# Mutations in an antibody Fv against cystatin-A1-like

The target is cystatin-A1-like from Hyloidea, or possibly one domain of it.

Target sequence: MCDVCTLGLACRAALTMESKVLLGGMGAEKPAIPEIQAVCDSVKTEFLKRCGVNAAKFEAVKYRQQVVAGMNYLVKVWLGGDEYCHVLIHEPLPCTGEKPSLGRYQLGKTEQDAMDCI

Starting Fv, with heavy and light chains each numbered sequentially: VH: EVQLVQSGAEVKKPGESLKISCKGSGYSFNSQLIGWVRQMPGKGLEWMGDINLRVGDITYSEKFKVQVTISADKSISTAYLQWSSLKASDTAMYYCAREQQERKDSNSGGLEYWGQGTLVTVSS VL: DIVMTQTPLSLSVTPGQPASISCRSSQSLINGFGEHELHWYLQKPGQSPQLLIYKASNRASGVPDRFSGSGSGTDFTLKISRVEAEDVGVYYCSQYLELSLTFGQGTKVEIK

Computed backbone of the complex, before any changes:
């Protein structure tokens, strides 16, 4: 039902109280580009450490983006074989000098699984 | 249903080696990350480091990285904390703990599951 | 390392009265999604620590609603609306930003 994650009305209210206000919705899926791979690489160590995925690969395949104070990326990452994951990453505005943040993620995805709200 | 069961209390002399264990059970889709926390008598909690049981990656606190060795045996879901030469100042309670993780979603960030603790006493 | 400073270090409370514990971090604990990587634990006498509050304001499973967490950035507060005898112990805040975890010094809560 939700291909573009704007969060449900109840969820949106909760996030507004505790999170940054989101400036837009998630866009359409796009093929990954080297800039997206670089963003994924910046959170790779933390991601692999926390989730314990035995990854032969870590290649961005597709992504969706959402304009915030910076950018949110929802990225389909190929882990090798038939194994994929969806990873939410926040890239701050360049002027802040801050590093990207790892958000929520979903393991056990296939190439065909849609990148829905996470 | 998630449980962390630690090895029993130890009484040792300075200079002796020691390896204590933390066995996890009840995992499904959960993080494999097991952390170690020291509590000296009458003192607060200190994070020592952690290990991912699935892939063996280790992170040490700077304070502890030369004092102990963290390891694991993935085949029995067990993490270890080891000293090559104990000192009296190693007398403490040692806990293992792991983060909350409900399914394939990201971590909540809190250490929800704790072992019962292993008391290590080092005295002449 | 991120230093976590708790105040007070000791607190004596009359049963049924409120209690408040402060935790300050040496740098902001807010991540890029607006979440606060700040957690609270209680260690009752003779027991392992138990998680009370995660990500500043979320109660862990089984934690009574008299416990609440608030704050943002570098300043955080744990409140107990009515202290009960079973709430005695040492309370710790912690941060787990990225790959680093540190605890505050602890706040001992006693019944007077």
């Amino acid at each position: 039902m939700c291909d573009v994650c704007t969060l449900g009305l109840a969820c949106r209210a909760a996030l507004t109280m505790e999170s940054k206000v989101l400036l837009g919705g998630m866009g359409a899926e796009k093929p990954a580009i080297p800039e997206i791979q670089a963003v994924c690489d910046s959170v790779k160590t933390e991601f692999l450490k926390r989730c314990g995925v035995n990854a032969a690969k870590f290649e961005a395949v597709k992504y969706r983006q959402q304009v915030v104070a910076g950018m949110n990326y929802l990225v389909k990452v190929w882990l090798g074989g038939d194994e994929y994951c969806h990873v939410l990453i926040h890239e701050p505005l360049p002027c802040t000098g801050e590093k990207p943040s790892l958000g929520r993620y979903q393991l056990g995805k296939t190439e065909q699984d849609a990148m829905d709200c996470i | 249903e998630v449980q962390l069961v630690q090895s029993g209390a130890e009484v040792k002399k300075p200079g002796e080696s020691l390896k204590i264990s933390c066995k996890g059970s009840g995992y499904s889709f959960n993080s494999q990350l097991i952390g170690w926390v020291r509590q000296m008598p009458g003192k607060g909690l200190e994070w020592m480091g952690d290990i991912n049981l699935r892939v063996g990656d280790i992170t040490y606190s700077e304070k502890f990285k030369v004092q102990v060795t963290i390891s694991a045996d993935k085949s029995i879901s067990t993490a270890y904390l080891q000293w090559s030469s104990l000192k009296a100042s190693d007398t403490a309670m040692y806990y293992c703990a792991r983060e909350q993780q409900e399914r394939k979603d990201s971590n909540s960030g809190g250490l929800e599951y704790w072992g019962q603790g292993t008391l290590v006493t080092v005295s002449s | 390392d991120i230093v976590m400073t708790q105040t007070p270090l000791s607190l004596s409370v009359t049963p049924g009265q409120p209690a408040s514990i402060s935790c300050r971090s040496s740098q902001s604990l807010i991540n890029g999604f607006g979440e606060h990587e700040l957690h609270w634990y209680l260690q009752k006498p003779g027991q392992s620590p138990q998680l009370l509050i995660y990500k500043a304001s979320n109660r862990a499973s089984g934690v009574p609603d008299r416990f609440s967490g608030s704050g943002s950035g570098t300043d955080f507060t744990l409140k107990i609306s009515r202290v009960e005898a079973e709430d005695v112990g040492v309370y710790y805040c912690s941060q787990y930003l990225e790959l680093s975890l540190t605890f505050g010094q602890g706040t001992k809560v006693e019944i007077k």

All structures and binding effects described here are computed predictions, not experimental measurements.

## Step 1: light G34K and light L99T

Light Gly34 in CDR-L1 grazes target Ser19 and Lys20, while light Leu99 in CDR-L3 rests against target Glu46. The G34K/L99T variant is expected to bind more weakly than the starting design, which remains the current lead. No reliable bound structure emerges. Threonine may be too short to replace the leucine, or lysine too bulky for the glycine site.

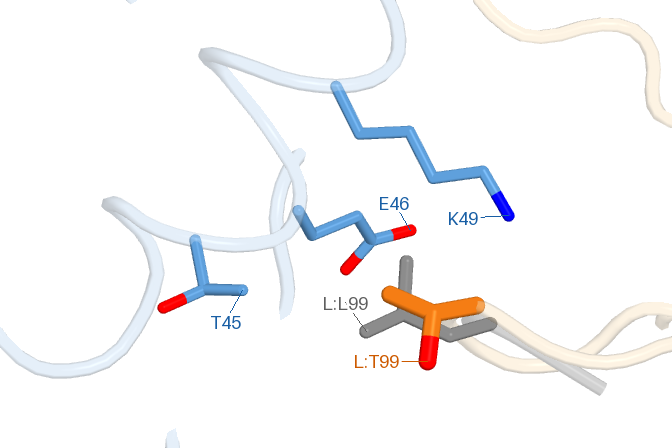
Light L99T, with the old side chain in gray, the new one in orange, and target Thr45, Glu46 and Lys49 in blue. In every panel, a dashed line is a polar contact in that particular model; the text follows the consensus of the predictions, so the two can differ.

## Step 2: heavy V55I and light F33L

Heavy Val55 in CDR-H2 contacts target Asn54, and light Phe33 in CDR-L1 covers the target strand segments Leu88–His90 and Ser101–Gly103. The binder bearing V55I and F33L is predicted to underperform the current lead. Its placement is uncertain, but leucine plausibly covers the strands less fully than a broad aromatic ring. The larger isoleucine could also contribute.

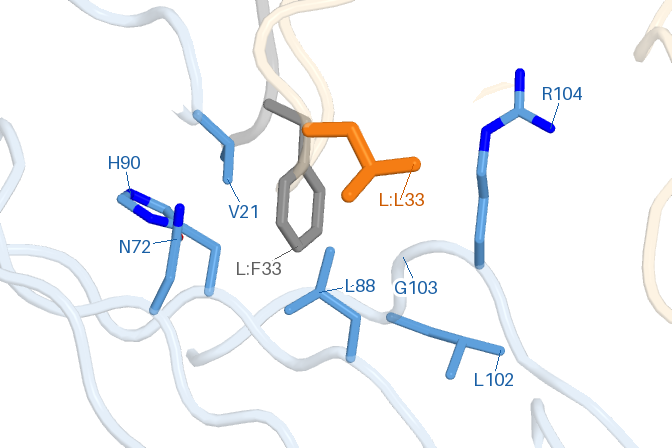
Light F33L, with target residues including Leu88, His90, Leu102 and Gly103.

## Step 3: heavy R54K and heavy T59R

In CDR-H2, heavy Arg54 lies against target Gly52 and hydrogen-bonds to its backbone, while heavy Thr59 hydrogen-bonds to target Lys49. The variant's predicted affinity sinks below that of the current lead. New contacts cannot be assigned, although an arginine placed near target Lys49 may repel it.

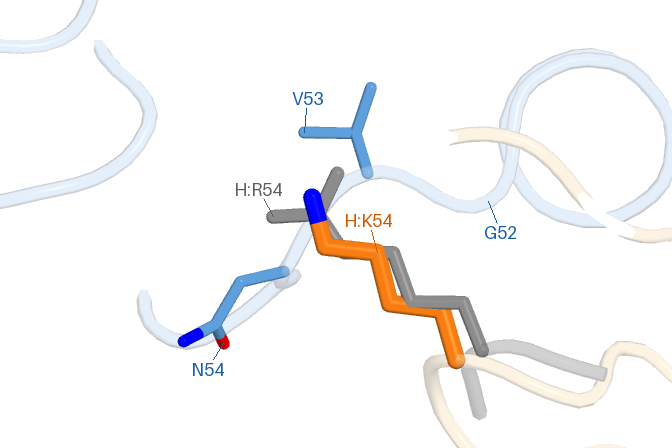
Heavy R54K, with target Gly52, Val53 and Asn54.

## Step 4: heavy D57E and light G32K

Heavy Asp57 in CDR-H2 has no persistent target contact, whereas the backbone of light Gly32 in CDR-L1 hydrogen-bonds to target His90 and Ser101. This variant is expected to show weaker binding than the current lead. It yields no dependable pose. Adding a side chain to the glycine may keep the loop's backbone from approaching the strands.

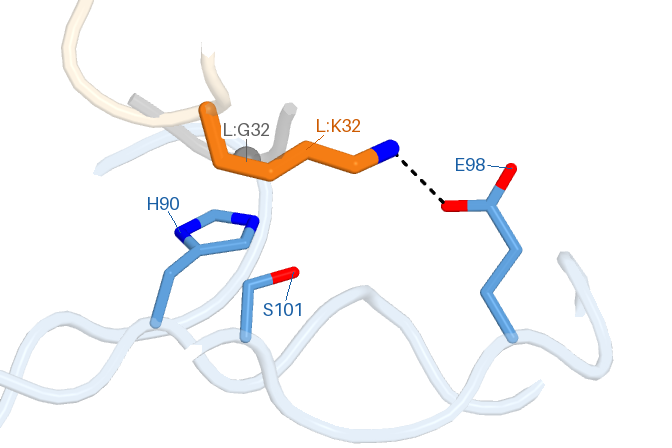
Light G32K, with target His90, Glu98 and Ser101.

## Step 5: light S57N and light L99Y

Light Ser57 in CDR-L2 makes no lasting contact, and light Leu99 sits against target Glu46. The binder bearing S57N and L99Y is predicted to fall short of the current lead. Its bound geometry is unresolved, though tyrosine may be too large for the space beside the target helix.

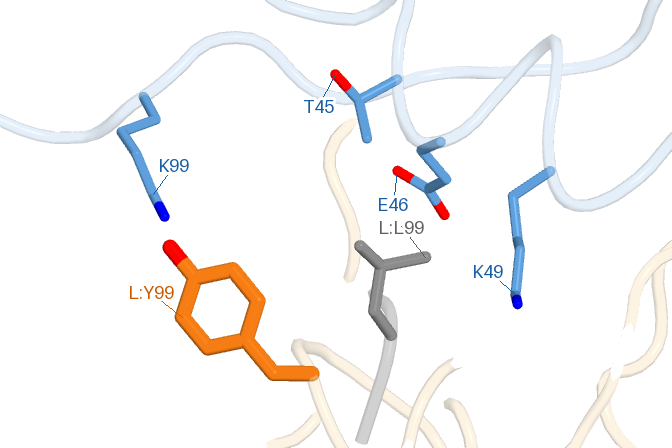
Light L99Y, laid onto the earlier design's pose, with target Thr45, Glu46, Lys49 and Lys99.

## Step 6: heavy D50E and light G32L

Heavy Asp50 in CDR-H2 forms a salt bridge with target Lys49, and light Gly32 makes backbone hydrogen bonds to target His90 and Ser101. Computed affinity drops below that of the current lead, and the complex cannot be modelled confidently. As in step 4, the glycine site may lack room for a side chain, but the longer glutamate could also misalign the salt bridge.

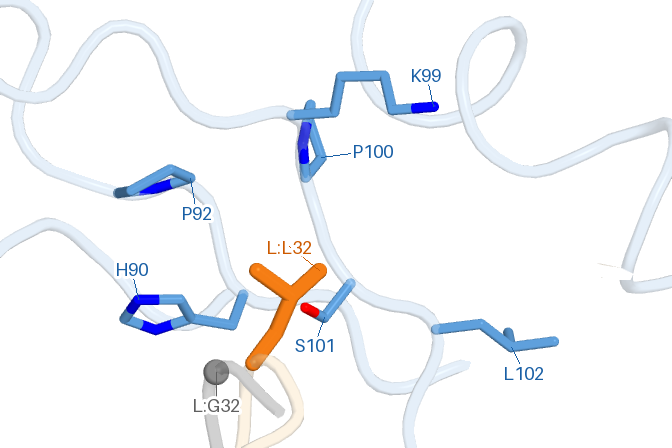
Light G32L, laid onto the earlier design's pose, with target residues including His90, Pro92 and Ser101.

## Step 7: heavy G109L and light L97F

Neither heavy Gly109 in CDR-H3 nor light Leu97 in CDR-L3 touches the target consistently. The variant is expected to bind more strongly than the current lead, and both mutations are carried forward. The new residues also lack steady contacts, but heavy Gln101 gains a hydrogen bond to target Tyr105. The benefit may be indirect, arising from loop shape.

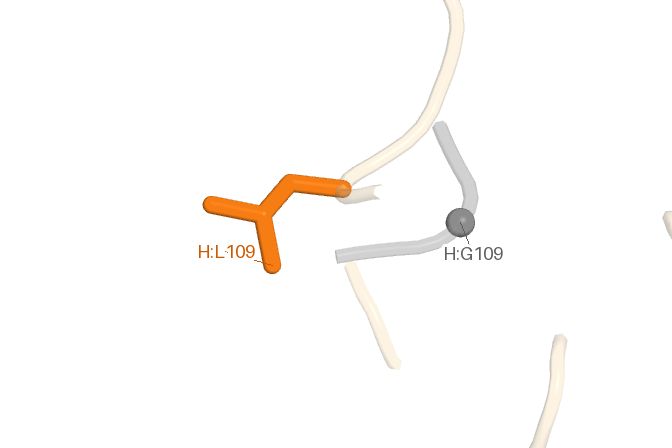
Heavy G109L, with no target residue close enough to be drawn.

## Step 8: heavy D105H and light F33E

Heavy Asp105 in CDR-H3 forms a salt bridge with target Arg104. Light Phe33 covers the target strands and, in this lead, also contacts target Val21. The binder bearing D105H and F33E is predicted to underperform the current lead by a wide margin. No trustworthy pose results. The pair removes a complementary charge and puts a carboxylate where an aromatic ring sat, and either could be costly.

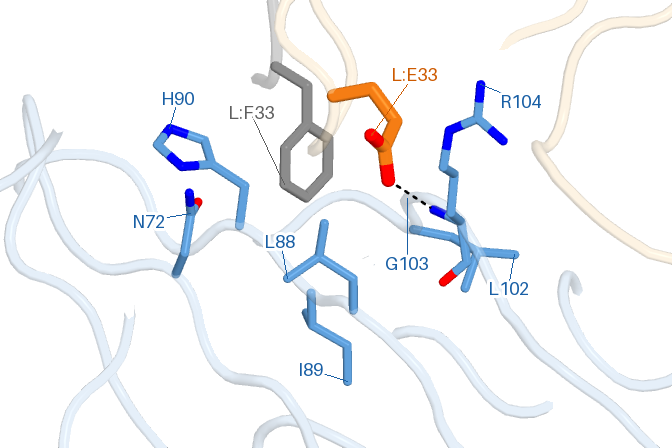
Light F33E, with target residues including Leu88, Ile89, His90 and Leu102.

## Step 9: heavy S31N and heavy N107A

Heavy Ser31 in CDR-H1 brushes target Arg50, and heavy Asn107 in CDR-H3 skims target Leu102, Gly103 and Tyr105. Predicted affinity stays about level with that of the current lead, which is retained. Neither replacement holds a contact, consistent with peripheral roles. Heavy Ser106 gains hydrogen bonds to target Arg50 and the target Leu102 backbone, without evident net benefit.

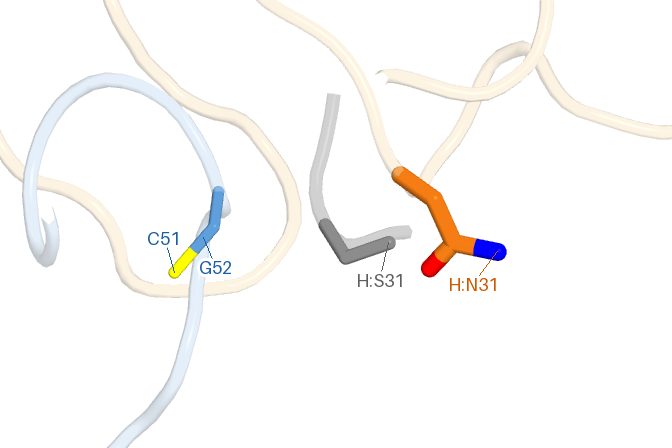
Heavy S31N, with target Cys51 and Gly52.

## Step 10: heavy S31N and heavy D105H

Heavy Ser31 lightly contacts target Arg50, while heavy Asp105 pairs with target Arg104. This variant is expected to bind on par with the current lead and is not adopted. Heavy Asn31 keeps the marginal contact, heavy His105 lies against target Arg104, and heavy Gln101 loses its hydrogen bond. The salt bridge thus seems replaceable, pointing to light F33E as the likelier problem in step 8.

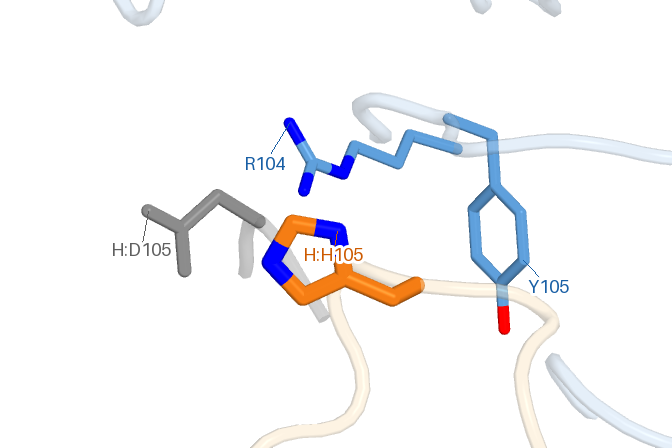
Heavy D105H, with the old binder laid onto the new pose, beside target Arg104 and Tyr105.

## Step 11: heavy D57I and heavy N107A

Heavy Asp57 has no stable partner on the target, and heavy Asn107 only grazes target Leu102, Gly103 and Tyr105. The binder bearing D57I and N107A is predicted to outperform the current lead and replaces it.

Heavy Ile57 nestles against target Leu48 and Lys49, while heavy Ala107 makes no steady contact. Heavy Val55 gains contact with target Val53, light Tyr96 leans on target Arg50, and heavy Ser106 hydrogen-bonds to the target Leu102 backbone. Heavy Gln101 loses its bond to target Tyr105, and light Leu99 its packing against target Lys49. Since N107A brings no gain alongside S31N, the likelier cause is isoleucine meeting the nonpolar parts of leucine and lysine, although D57I is not tested alone.

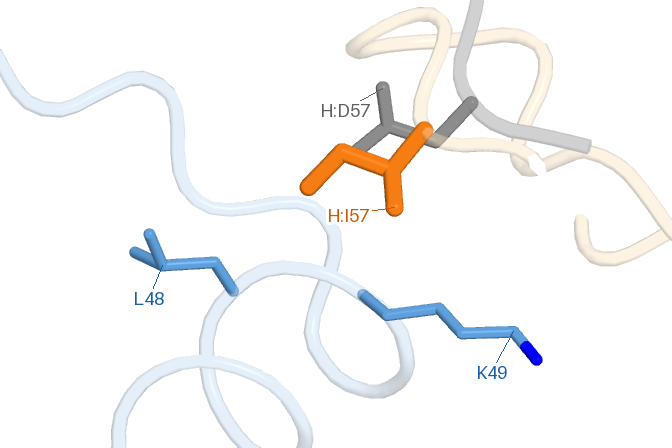
Heavy D57I, with target Leu48 and Lys49.

## Step 12: heavy R103L and light L99R

Heavy Arg103 in CDR-H3 lacks a persistent contact, whereas light Leu99 rests on target Thr45 and Glu46. The variant's predicted affinity sinks far below that of the current lead, with no reliable binding mode. Arginine might in principle pair with target Glu46, but its bulk and possible repulsion from target Lys49 may dominate. An effect of R103L on loop shape cannot be excluded.

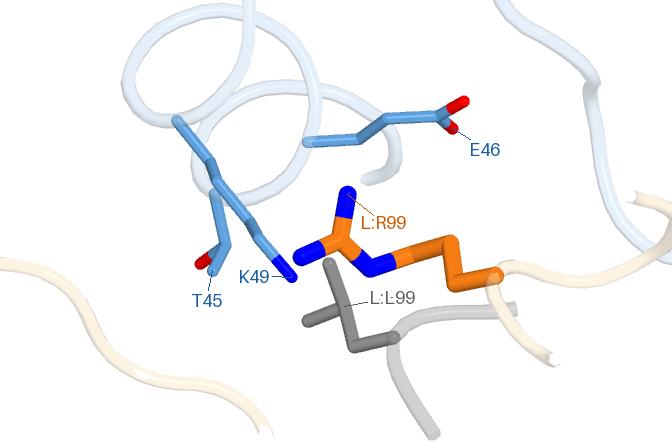
Light L99R, with target Thr45, Glu46 and Lys49.

## Step 13: heavy K104P and light F33E

Heavy Lys104 in CDR-H3 shares a backbone-to-backbone hydrogen bond with target Tyr105, and light Phe33 spans the target strands and target Val21. The variant is expected to bind far more weakly than the current lead. Its contacts cannot be established. Proline cannot donate a backbone hydrogen bond, but a second large loss with F33E suggests that charge is poorly suited to the ring's site.

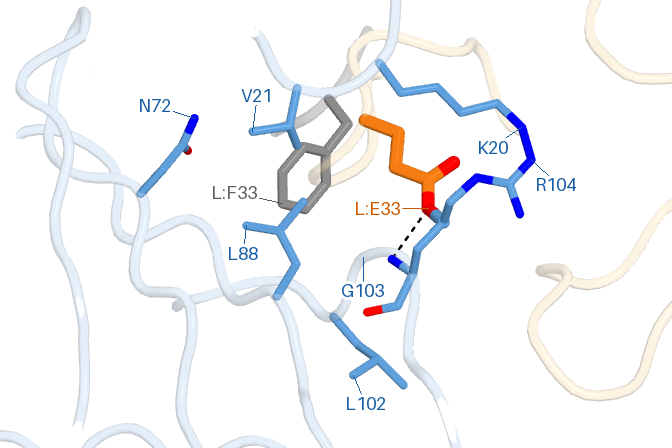
Light F33E, with target residues including Val21, Leu88, Leu102 and Gly103.

## Step 14: heavy K104T and heavy S106H

Heavy Lys104 bonds through its backbone to target Tyr105. Heavy Ser106, also in CDR-H3, touches target Leu102 and hydrogen-bonds to the backbones of target Leu102 and Gly103. The binder bearing K104T and S106H is predicted to underperform the current lead.

Heavy Thr104 preserves the backbone bond. Heavy His106 contacts target Glu46, Arg50 and Leu102 and hydrogen-bonds to the first and last, but the bond to target Gly103 disappears. Light Tyr96 and Leu99 lose packing against target Arg50 and Thr45, respectively. The larger histidine may gain contacts at its neighbours' expense, though threonine could share responsibility.

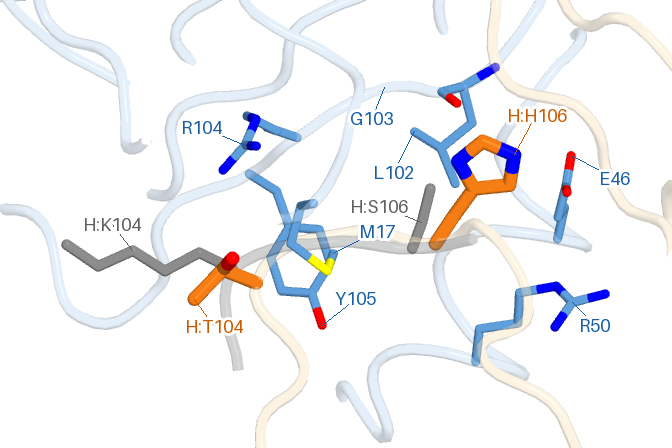
Heavy S106H and K104T, with target residues including Glu46, Arg50, Leu102 and Tyr105.

## Step 15: heavy R54N and heavy K104P

Heavy Arg54 lies against target Gly52, and heavy Lys104 pairs with the backbone of target Tyr105. Computed affinity remains near that of the current lead, and neither mutation is kept. Heavy Asn54 hydrogen-bonds to the target Gly52 backbone, heavy Pro104 only brushes target Arg104 and Tyr105, and light Leu99 loses contact with target Thr45. One hydrogen bond may offset the other. Proline's tolerance here further implicates light F33E in step 13.

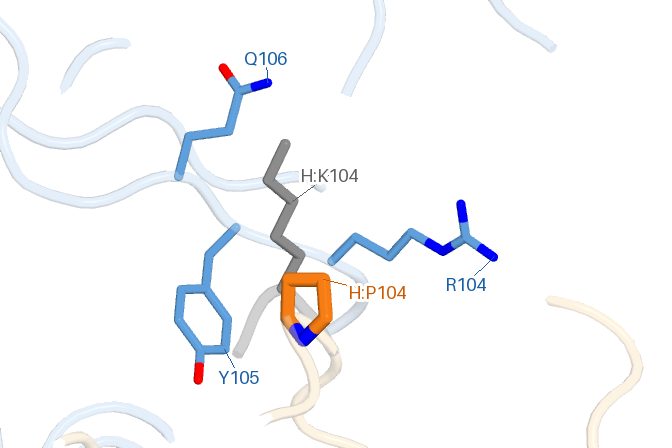
Heavy K104P, with target Arg104, Tyr105 and Gln106.

## Step 16: heavy K104Y and light E37R

Heavy Lys104 engages target Tyr105 only through its backbone, and light Glu37 in CDR-L1 has no consistent contact. The K104Y/E37R variant is expected to bind more strongly than the current lead, and both mutations are kept.

Heavy Tyr104 retains the backbone bond and adds packing against target Val4 and Tyr105. Light Arg37 forms a salt bridge with target Glu46. Heavy Asp105 also regains its salt bridge to target Arg104, and light Asn31 meets target Ser101. Aromatic packing and complementary charge both plausibly help, but their contributions cannot be separated.

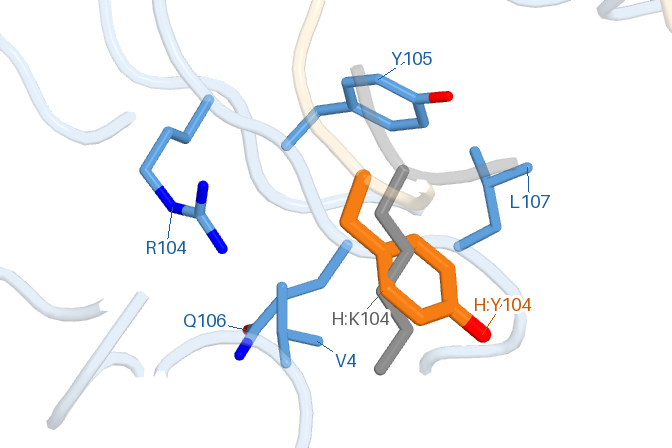
Heavy K104Y, with target residues including Val4, Arg104 and Tyr105.

## Final design

The best design overall comes from step 16 and carries heavy D57I, K104Y, N107A and G109L with light E37R and L97F. It is predicted to bind far better than the starting Fv, with moderate confidence in the modelled interface.

Final sequence: VH: EVQLVQSGAEVKKPGESLKISCKGSGYSFNSQLIGWVRQMPGKGLEWMGDINLRVGIITYSEKFKVQVTISADKSISTAYLQWSSLKASDTAMYYCAREQQERYDSASLGLEYWGQGTLVTVSS VL: DIVMTQTPLSLSVTPGQPASISCRSSQSLINGFGEHRLHWYLQKPGQSPQLLIYKASNRASGVPDRFSGSGSGTDFTLKISRVEAEDVGVYYCSQYFELSLTFGQGTKVEIK

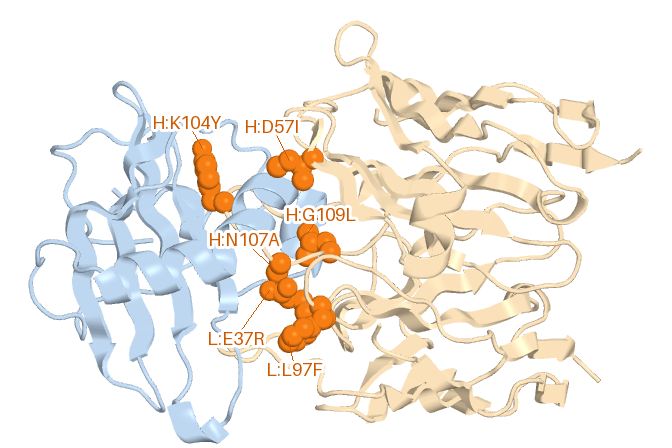
The final complex, with the target in pale blue, the binder in pale orange, and side chains that differ from the start as orange spheres.

## What the predictions favor

On the helical patch at target Thr45–Arg50, the predictions favor complementary charges: heavy Asp50 for target Lys49, heavy Glu99 for target Arg50, and light Arg37 for target Glu46. Heavy Asn52, heavy Thr59 and light Tyr96 add hydrogen bonds to target Lys49. Medium-sized aliphatic residues, namely heavy Leu33, heavy Ile57 and light Leu99, supply the surrounding packing, and heavy Val55 covers the adjoining loop.

On the target strands, they favor an aromatic ring at light position 33, beside a glycine at light 32 whose backbone can approach closely. In CDR-H3, the preferred arrangement has tyrosine at heavy 104 against target Val4 and Tyr105, and a small polar residue at heavy 106 bonding to the target backbone. Light Glu98 pairs with target Lys99 and heavy Asp105 with target Arg104, although the latter bridge appears replaceable.

Because the mutations come in pairs, what to avoid is inferred. The predictions argue against a smaller or charged residue at light 33, a bulky one at light 32 or heavy 106, threonine, tyrosine or arginine at light 99, and added positive charge directly beside target Lys49.